Designing a nanobody against an EthD protein

The target is an EthD protein from Actinomycetes, or possibly one domain of it. The binder is a nanobody, a single antibody domain of 125 residues.

Target sequence: MYQLTAVYAHPADPESFVAHYRDTHAKIAAQLPGAAFYDWHVCETLDGSTPPFFLAAVIGWESKDVAIASLGSDVGQRAVADLANFADAGCEMQFGEVTVEVPRP

Starting nanobody sequence: QVQLVESGGGSVQAGGSLRLSCAASGTTDSIKAYGWFRQAPGKEREGVAALSVFFDVGYYADSVKGRFTVSLDNAKNTVYLQMNSLKPEDTALYYCAADTRMRLGTLKPEDWDYWGQGTQVTVSA

Backbone model:
């Protein structure tokens, strides 16, 4: 399993960001070919302080080659292009092979 | 560790075209994105276009969409800005920038690691 972790910095308008992400961006990204899972959350802290990132998302594929093909597809290009519509503080992407210690339910 | 040198600036009449080049040297394999920025006299530096190296996706400020195209010759470590249908308001000093983090969607100058010296573009009415 190969995973993308995407983190978004704090936008100028958080409510507008979440609305666009939920209603438009996530719908595009959910169509990424071969995606085995996709989830996201608005970040918070256990003590109520401001987290270093505003929103985090994870997407997994069966392998690195499947992930590369998926992100290079028409859907992948549309998802990346859509970042300009809401991610005014940017999105940082990190990739890696998944080591499962405790399986998800 | 990254150096950027812009070229191709000059004077052109409105409606004309220019192609800017930015040659990157140094640790160029660390570059994840290229950007073009501009600064008109008395104004703050603003983002014009950017290109993700891995995704090969360009994104643009609204003021230049459909007129400007960013592209990369990865073999030459050279990024280009093709500027068509130029307007007097496009007159500015144009900067090349590079980002070494996989960061997309931002045209904010503070998010970019390396900068060139700039090349002047002047568009007369």
């Amino acid at each position: 399993m190969y995973q993308l972790t995407a983190v978004y910095a704090h936008p100028a308008d958080p409510e507008s960001f979440v609305a666009h992400y939920r209603d438009t961006h996530a719908k595009i990204a959910a169509q990424l070919p071969g995606a085995a899972f996709y989830d996201w959350h608005v970040c918070e802290t256990l003590d109520g302080s401001t987290p270093p990132f505003f929103l985090a998302a994870v997407i997994g594929w069966e392998s690195k080659d499947v992930a590369i093909a998926s992100l290079g597809s028409d859907v992948g290009q549309r998802a990346v292009a859509d970042l300009a519509n809401f991610a005014d503080a940017g999105c940082e992407m990190q990739f890696g092979e998944v080591t499962v210690e405790v399986p998800r339910p | 560790q990254v150096q950027l040198v812009e070229s191709g600036g000059g004077s052109v009449q409105a409606g004309g075209s220019l192609r800017l080049s930015c040659a990157a040297s140094g640790t160029t394999d660390s570059i994840k994105a290229y950007g073009w920025f501009r600064q008109a006299p008395g104004k703050e530096r603003e983002g014009v276009a950017a290109l993700s190296v891995f995704f090969d996706v360009g994104y643009y400020a609204d003021s230049v969409k459909g007129r400007f195209t960013v592209s990369l010759d990865n073999a030459k470590n050279t990024v280009y800005l093709q500027m068509n249908s130029l307007k007097p308001e496009d007159t500015a000093l144009y900067y090349c920038a590079a980002d070494t983090r996989m960061r997309l969607g931002t045209l904010k100058p503070e998010d970019w690691d390396y900068w060139g010296q700039g090349t002047q573009v002047t568009v007369s009415a």

Numbering runs sequentially along each chain and follows no antibody scheme. All structures and binding effects described here are computed predictions, not measurements.

The site spans helical residues of the target, including Ile68, Leu71, Val80 and Leu83, a loop at Ala89 and Gly90, and a strand containing Cys91, Glu92, Met93 and Phe95. The starting nanobody meets it with two loops. CDR2 brings Phe54, Phe55 and Val57 toward the helical side, while CDR3 runs along the strand, where binder Met102 and Leu104 form backbone hydrogen bonds with target Met93 and Cys91. Every mutation is made in the nanobody, on the running best, and is judged against that design.

Variant 1. R103A makes predicted binding much weaker. In the starting design, Arg103 of CDR3 packs against target Glu92 and lies between the two binder residues that hydrogen-bond to the strand. Alanine cuts the side chain back to a methyl group, and the complex can no longer be modelled with confidence. One plausible reading is that alanine is too short to maintain that packing.

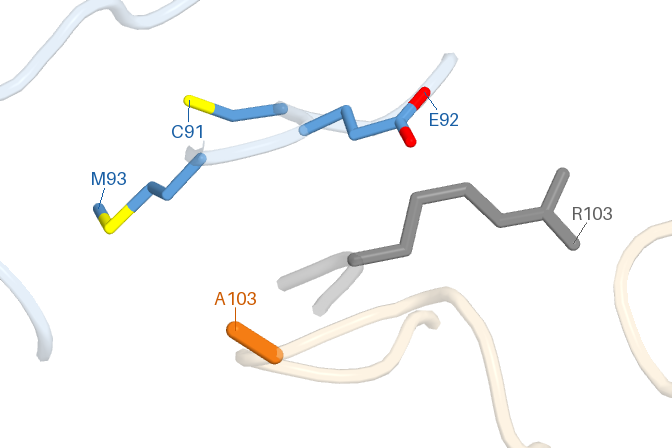
R103A laid onto the earlier design's pose near target Cys91, Glu92 and Met93, with the old side chain gray, the new one orange and target residues blue. Each close-up shows one of several predicted models, with close polar atoms joined by dashes; the text follows the consensus of the predictions, so the two can differ.

Variant 2. With R103H, predicted affinity is again far lower. Histidine restores some bulk opposite target Glu92, but as a rigid, polar ring in place of a flexible chain. No reliable placement on the target emerges, so it is only an inference that the ring is a poor substitute for the hydrocarbon stem of arginine.

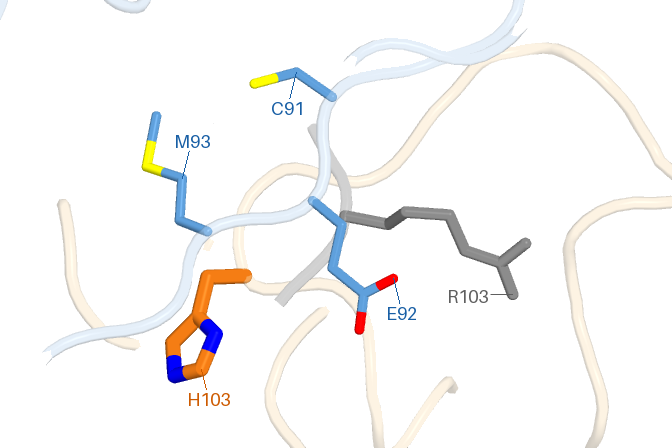
R103H superimposed on the earlier design's pose, beside target Cys91, Glu92 and Met93.

Variant 3. Y59L is expected to reduce affinity. Tyr59 of CDR2 only grazes target Ala84, and with leucine the nanobody's position becomes uncertain. So light a contact does not explain the loss well. Leucine has neither the reach of the ring nor its hydroxyl group, and either might matter at the edge of the site.

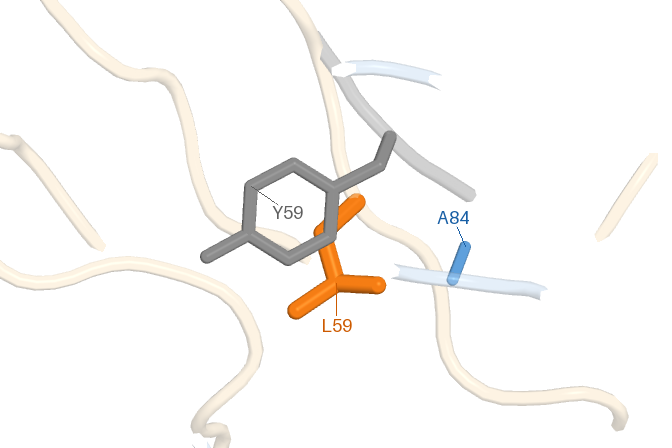
Y59L shown with target Ala84.

Variant 4. Predicted affinity decreases with R103L. Leucine offers a branched, uncharged side chain where arginine lies against target Glu92, and the resulting binding geometry is unresolved. The penalty is smaller than for alanine or histidine, perhaps because leucine better resembles the nonpolar part of arginine. The starting design remains the running best.

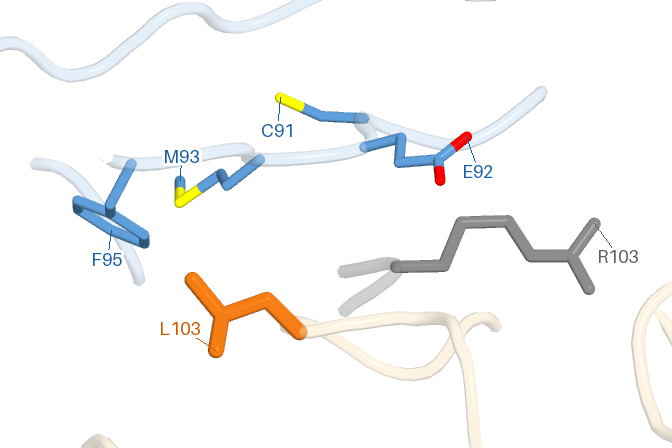
R103L laid onto the earlier design's pose, with target Cys91, Glu92, Met93 and Phe95.

Variant 5. G105P gives weaker predicted binding. Gly105 follows the strand-pairing stretch of CDR3 and brushes target Leu83, Ala87 and Asp88. The proline variant yields no dependable model of the complex. Glycine allows backbone angles that other residues resist, whereas proline locks the backbone and removes its amide hydrogen, so the loop may be unable to keep its shape.

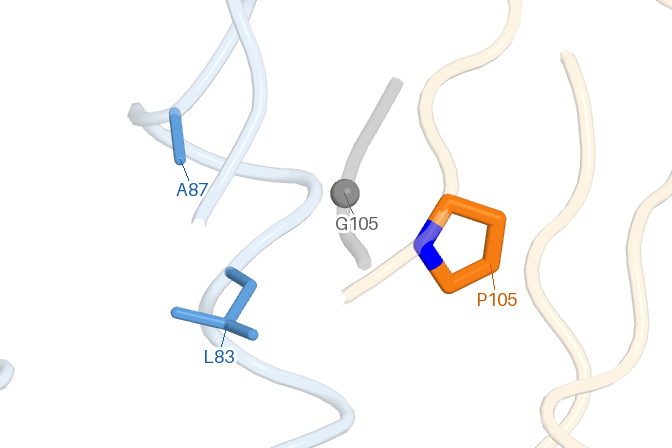
G105P placed on the earlier design's pose near target Leu83 and Ala87.

Variant 6. For G105W, predicted affinity is also lower. The largest side chain now occupies a position that had none, close to target Leu83 and Ala87, and the docking is left in doubt. Since two very different replacements both fare worse, the simplest inference is that this spot needs the small size or flexibility of glycine.

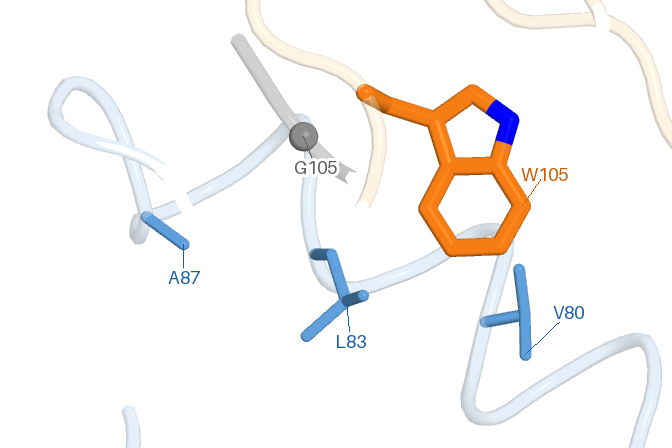
G105W overlaid on the earlier design's pose, with target Val80, Leu83 and Ala87.

Variant 7. F55Y lowers predicted affinity. Phe55 of CDR2 rests on target Leu71, Val80 and Met93, a hydrophobic patch that spans helix and strand. Tyrosine adds only a hydroxyl group, yet no convincing bound arrangement is found. Burying a hydroxyl without a hydrogen-bonding partner is costly, which may be the problem here.

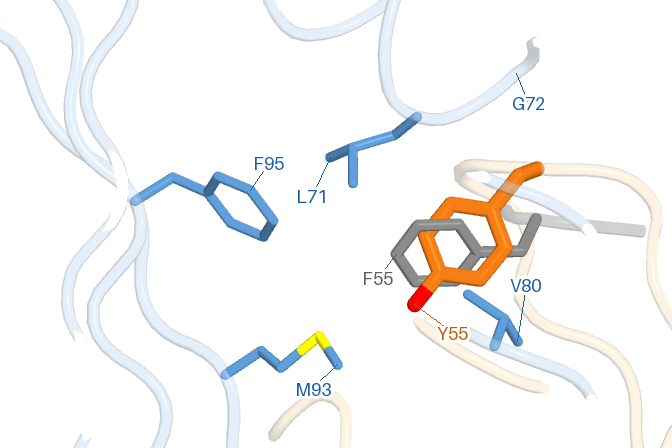
F55Y among target Leu71, Gly72, Val80, Met93 and Phe95.

Variant 8. Predicted binding is much weaker with F55L. Leucine keeps the position hydrophobic, but the modelled nanobody no longer settles on the target. Taken with the tyrosine result, this suggests that the patch formed by target Leu71, Val80 and Met93 favors a side chain that is both nonpolar and as broad and flat as a phenyl ring.

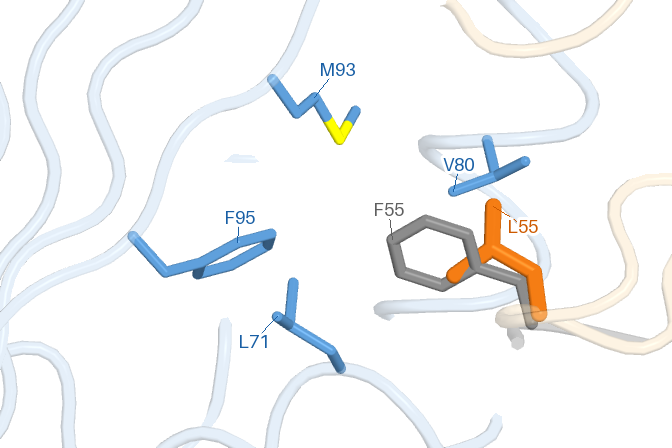
F55L laid onto the earlier design's pose, facing target Leu71, Val80, Met93 and Phe95.

Variant 9. D111Y leaves predicted affinity about the same. Asp111 of CDR3 scarcely reaches target Ala89, whereas tyrosine packs against it. Binder Thr106 also gains a hydrogen bond to the backbone of target Asp88, but binder Leu104 loses its packing on target Val80. Gains at the rim may be offset by the loss nearer the center, and the mutation is not kept.

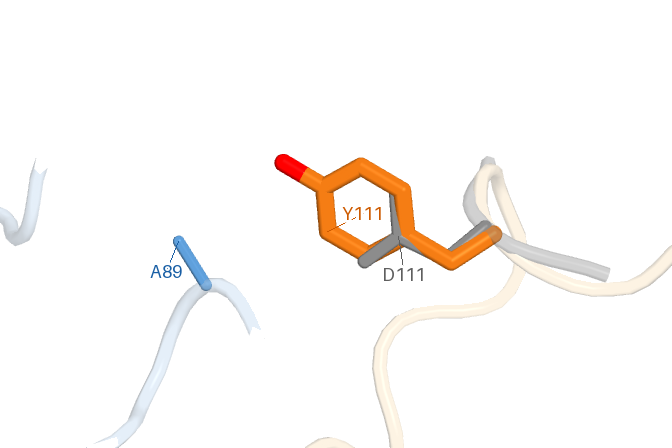
D111Y next to target Ala89.

Variant 10. K32E is expected to enhance affinity. Position 32 lies in CDR1 and has no persistent contact with the target as either lysine or glutamate. Elsewhere, binder Arg103 gains a salt bridge with target Glu92, while binder Val57 loses its packing on target Gln77. The effect therefore appears indirect: reversing this charge may alter how the neighboring loops sit, though the contacts do not establish a mechanism. The K32E design becomes the running best.

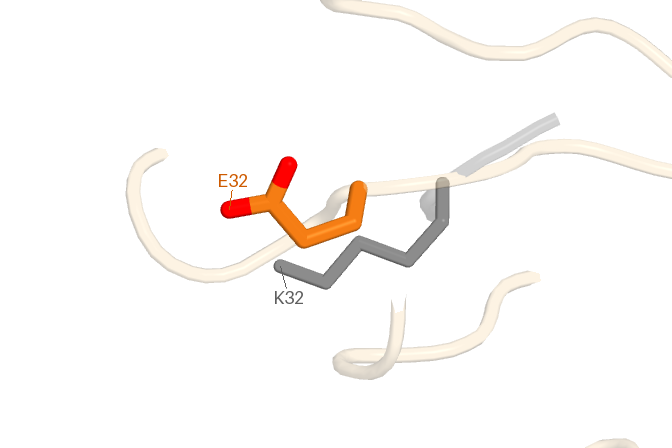
K32E, with no target residue close enough to be drawn.

Variant 11. Adding T100R produces essentially no change in predicted binding. Position 100 is in CDR3, just ahead of the stretch that meets the target strand, and neither threonine nor arginine holds a contact with the target. The longer, charged side chain seems to be tolerated without finding a partner. The running best still carries K32E alone.

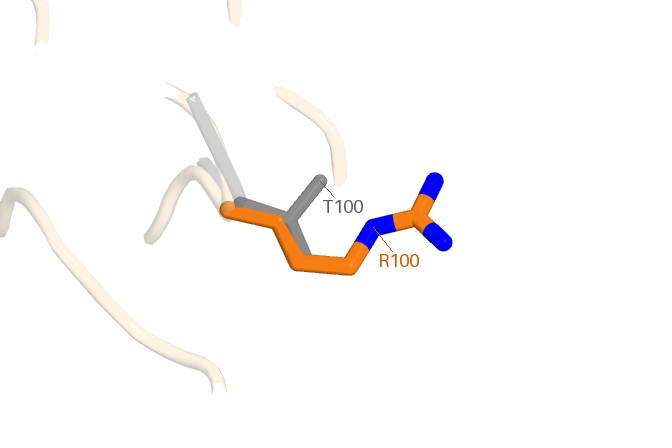
T100R, with no target residue near enough to appear.

Variant 12. F55L, now made alongside K32E, sharply decreases predicted affinity. Phe55 still covers target Leu71, Val80 and Met93 in the running best, and replacing it with leucine again leaves no trustworthy model of the complex. The same result in two backgrounds supports the inference that the ring's shape matters as well as its hydrophobicity.

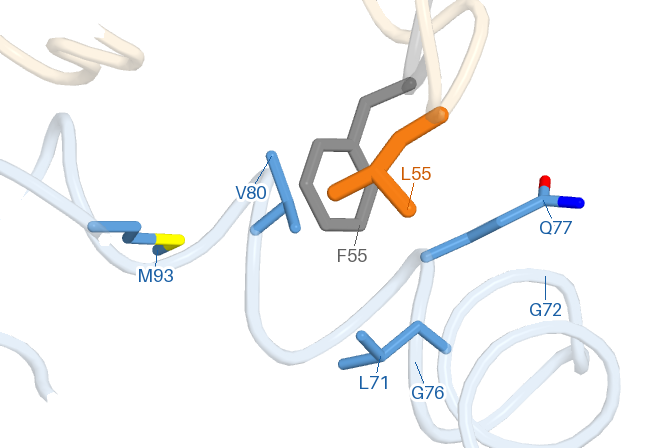
F55L near target Leu71, Gly72, Gly76, Gln77, Val80 and Met93.

Variant 13. With F54L, predicted binding is weaker. Phe54 of CDR2 packs on target Ile68, Leu71 and Gly72, whereas leucine makes no lasting contact. Binder Val57 regains target Gln77, but binder Tyr59 loses a hydrogen bond to the backbone of target Val80, binder Met102 loses target Phe95, and the salt bridge from binder Arg103 to target Glu92 disappears. These scattered losses suggest that the ring helps position both loops.

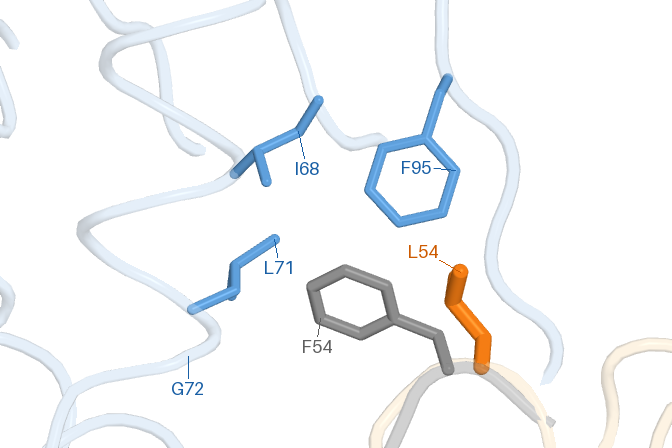
F54L with target Ile68, Leu71, Gly72 and Phe95.

Variant 14. F55R is expected to reduce affinity greatly. It puts a flexible, positively charged side chain where the phenyl ring meets target Leu71, Val80 and Met93, and the bound position cannot be assigned with confidence. Those nonpolar residues offer nothing to compensate a buried charge, a likely cost on top of losing the ring.

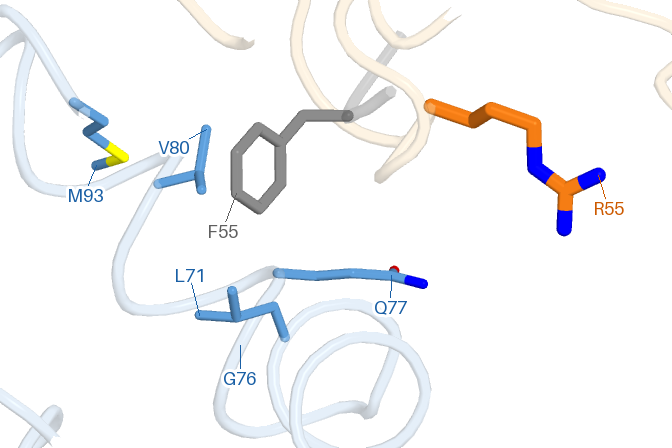
F55R beside target Leu71, Gly76, Gln77, Val80 and Met93.

Variant 15. R103L, this time in the K32E background, makes predicted binding much stronger. Arg103 both packs on target Glu92 and forms a salt bridge with it. Leucine gives up the salt bridge but keeps the packing, and neighboring binder Leu104 gains packing on target Cys91. An exposed salt bridge often contributes little, and a compact nonpolar side chain may let CDR3 lie more snugly along the strand. Yet the same mutation lowered predicted affinity in variant 4, when position 32 was lysine. Its benefit thus depends on K32E, for reasons the contacts do not reveal. K32E+R103L becomes the running best.

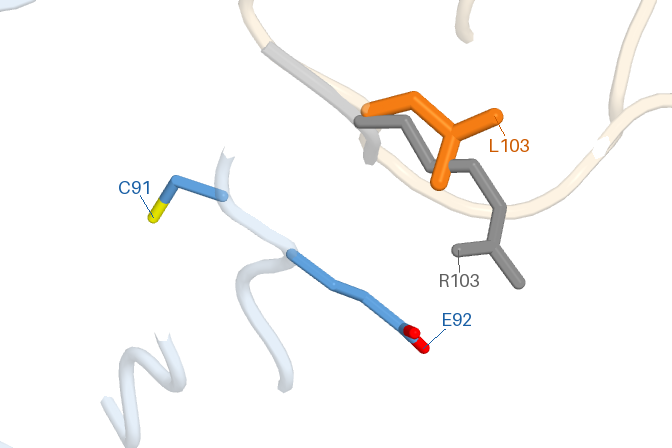
R103L with target Cys91 and Glu92.

Variant 16. Predicted affinity falls steeply with D56N. Asp56 sits between Phe55 and Val57 in CDR2 but has no regular contact with the target, and the asparagine variant has no well-defined placement. Interface contacts cannot account for this. The two side chains are nearly the same size, so the charged carboxylate may be helping to hold the loop in shape.

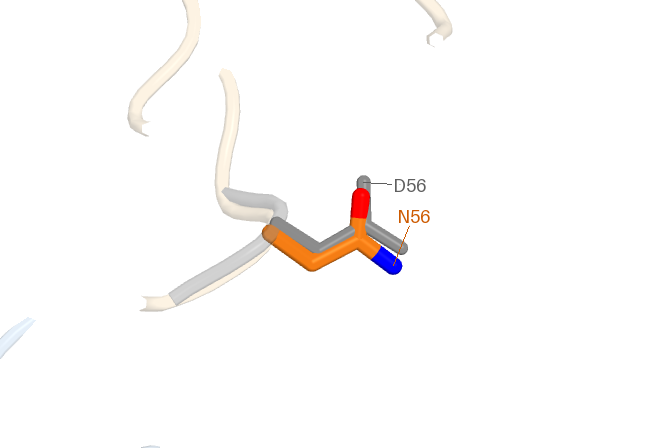
D56N laid onto the earlier design's pose, with no target residue close enough to be drawn.

Variant 17. G105P, added to K32E+R103L, gives much lower predicted affinity. Gly105 now lightly touches target Ala89 and Gly90, and proline once more leaves the complex poorly determined. As before, a rigid residue directly after binder Leu104 may disturb the backbone path that lets it hydrogen-bond to target Cys91.

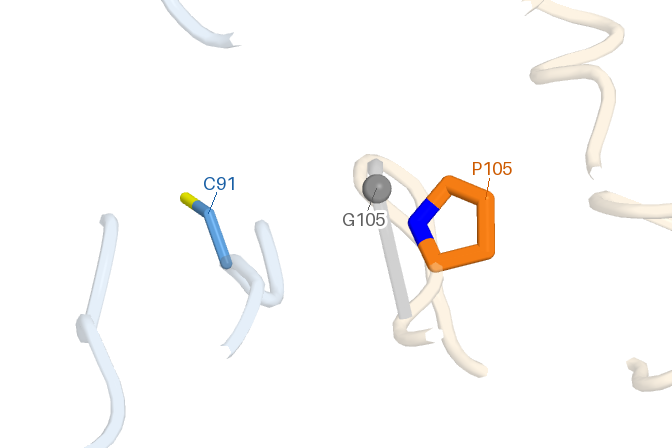
G105P superimposed on the earlier design's pose near target Cys91.

Variant 18. T106W makes predicted binding far weaker. Thr106 of CDR3 makes only glancing contact with target Gly90 and Cys91, and no credible bound model is obtained with tryptophan. A light contact need not mean spare room: the large indole ring may crowd the target where its loop joins the strand. The running best is unchanged.

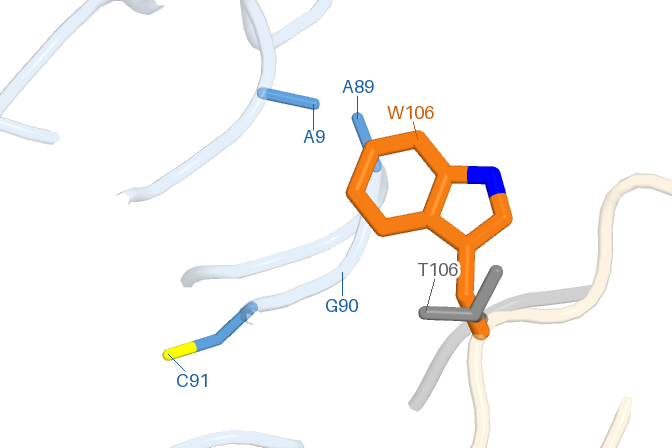
T106W placed on the earlier design's pose, with target Ala9, Ala89, Gly90 and Cys91.

The best design overall is K32E+R103L. Its predicted binding is much stronger than that of the starting nanobody, although its interface is modelled with only moderate confidence.

Final nanobody sequence: QVQLVESGGGSVQAGGSLRLSCAASGTTDSIEAYGWFRQAPGKEREGVAALSVFFDVGYYADSVKGRFTVSLDNAKNTVYLQMNSLKPEDTALYYCAADTRMLLGTLKPEDWDYWGQGTQVTVSA

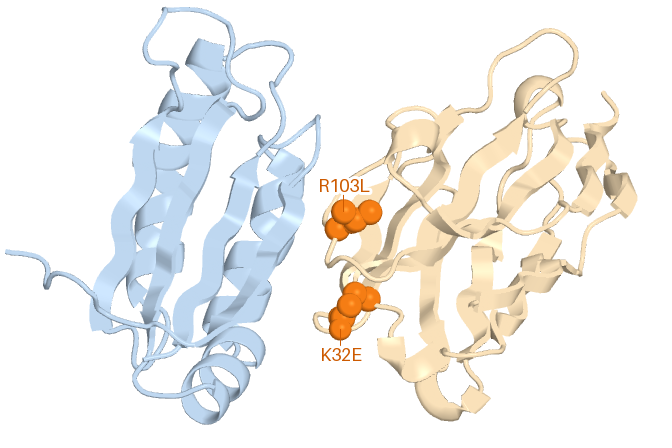
The whole final complex, with the target pale blue, the binder pale orange and the side chains changed by K32E+R103L as orange spheres.

On the helical side of this target, the predictions favor two phenylalanines in CDR2. Phe54 covers target Ile68 and Leu71, while Phe55 packs on target Leu71 and Val80 and makes a backbone hydrogen bond to target Gln77. Leucine fares worse at both positions, as do tyrosine and arginine at 55. Binder Val57 adds packing on target Val80, and binder Tyr59, preferred over leucine, hydrogen-bonds to that residue's backbone and rests on target Ala84.

Along the strand, the models favor backbone pairing supported by nonpolar side chains. Binder Met102 hydrogen-bonds to target Met93 and packs on it and Phe95. Binder Leu104 hydrogen-bonds to target Cys91 and packs on it, Leu83 and Met93. Neither position was varied, so their importance is inferred from contacts alone. Binder Arg101 and Leu103 both lie against target Glu92, and leucine is favored at 103 only when paired with Glu32.

The predictions also favor keeping Asp56, Gly105 and Thr106 in the binder, even though they touch the target little or not at all. They argue against removing the charge at 56, placing alanine or histidine at 103, stiffening 105, or adding a bulky ring at 105 or 106. Arginine at 100 and tyrosine at 111 are tolerated but bring no predicted gain.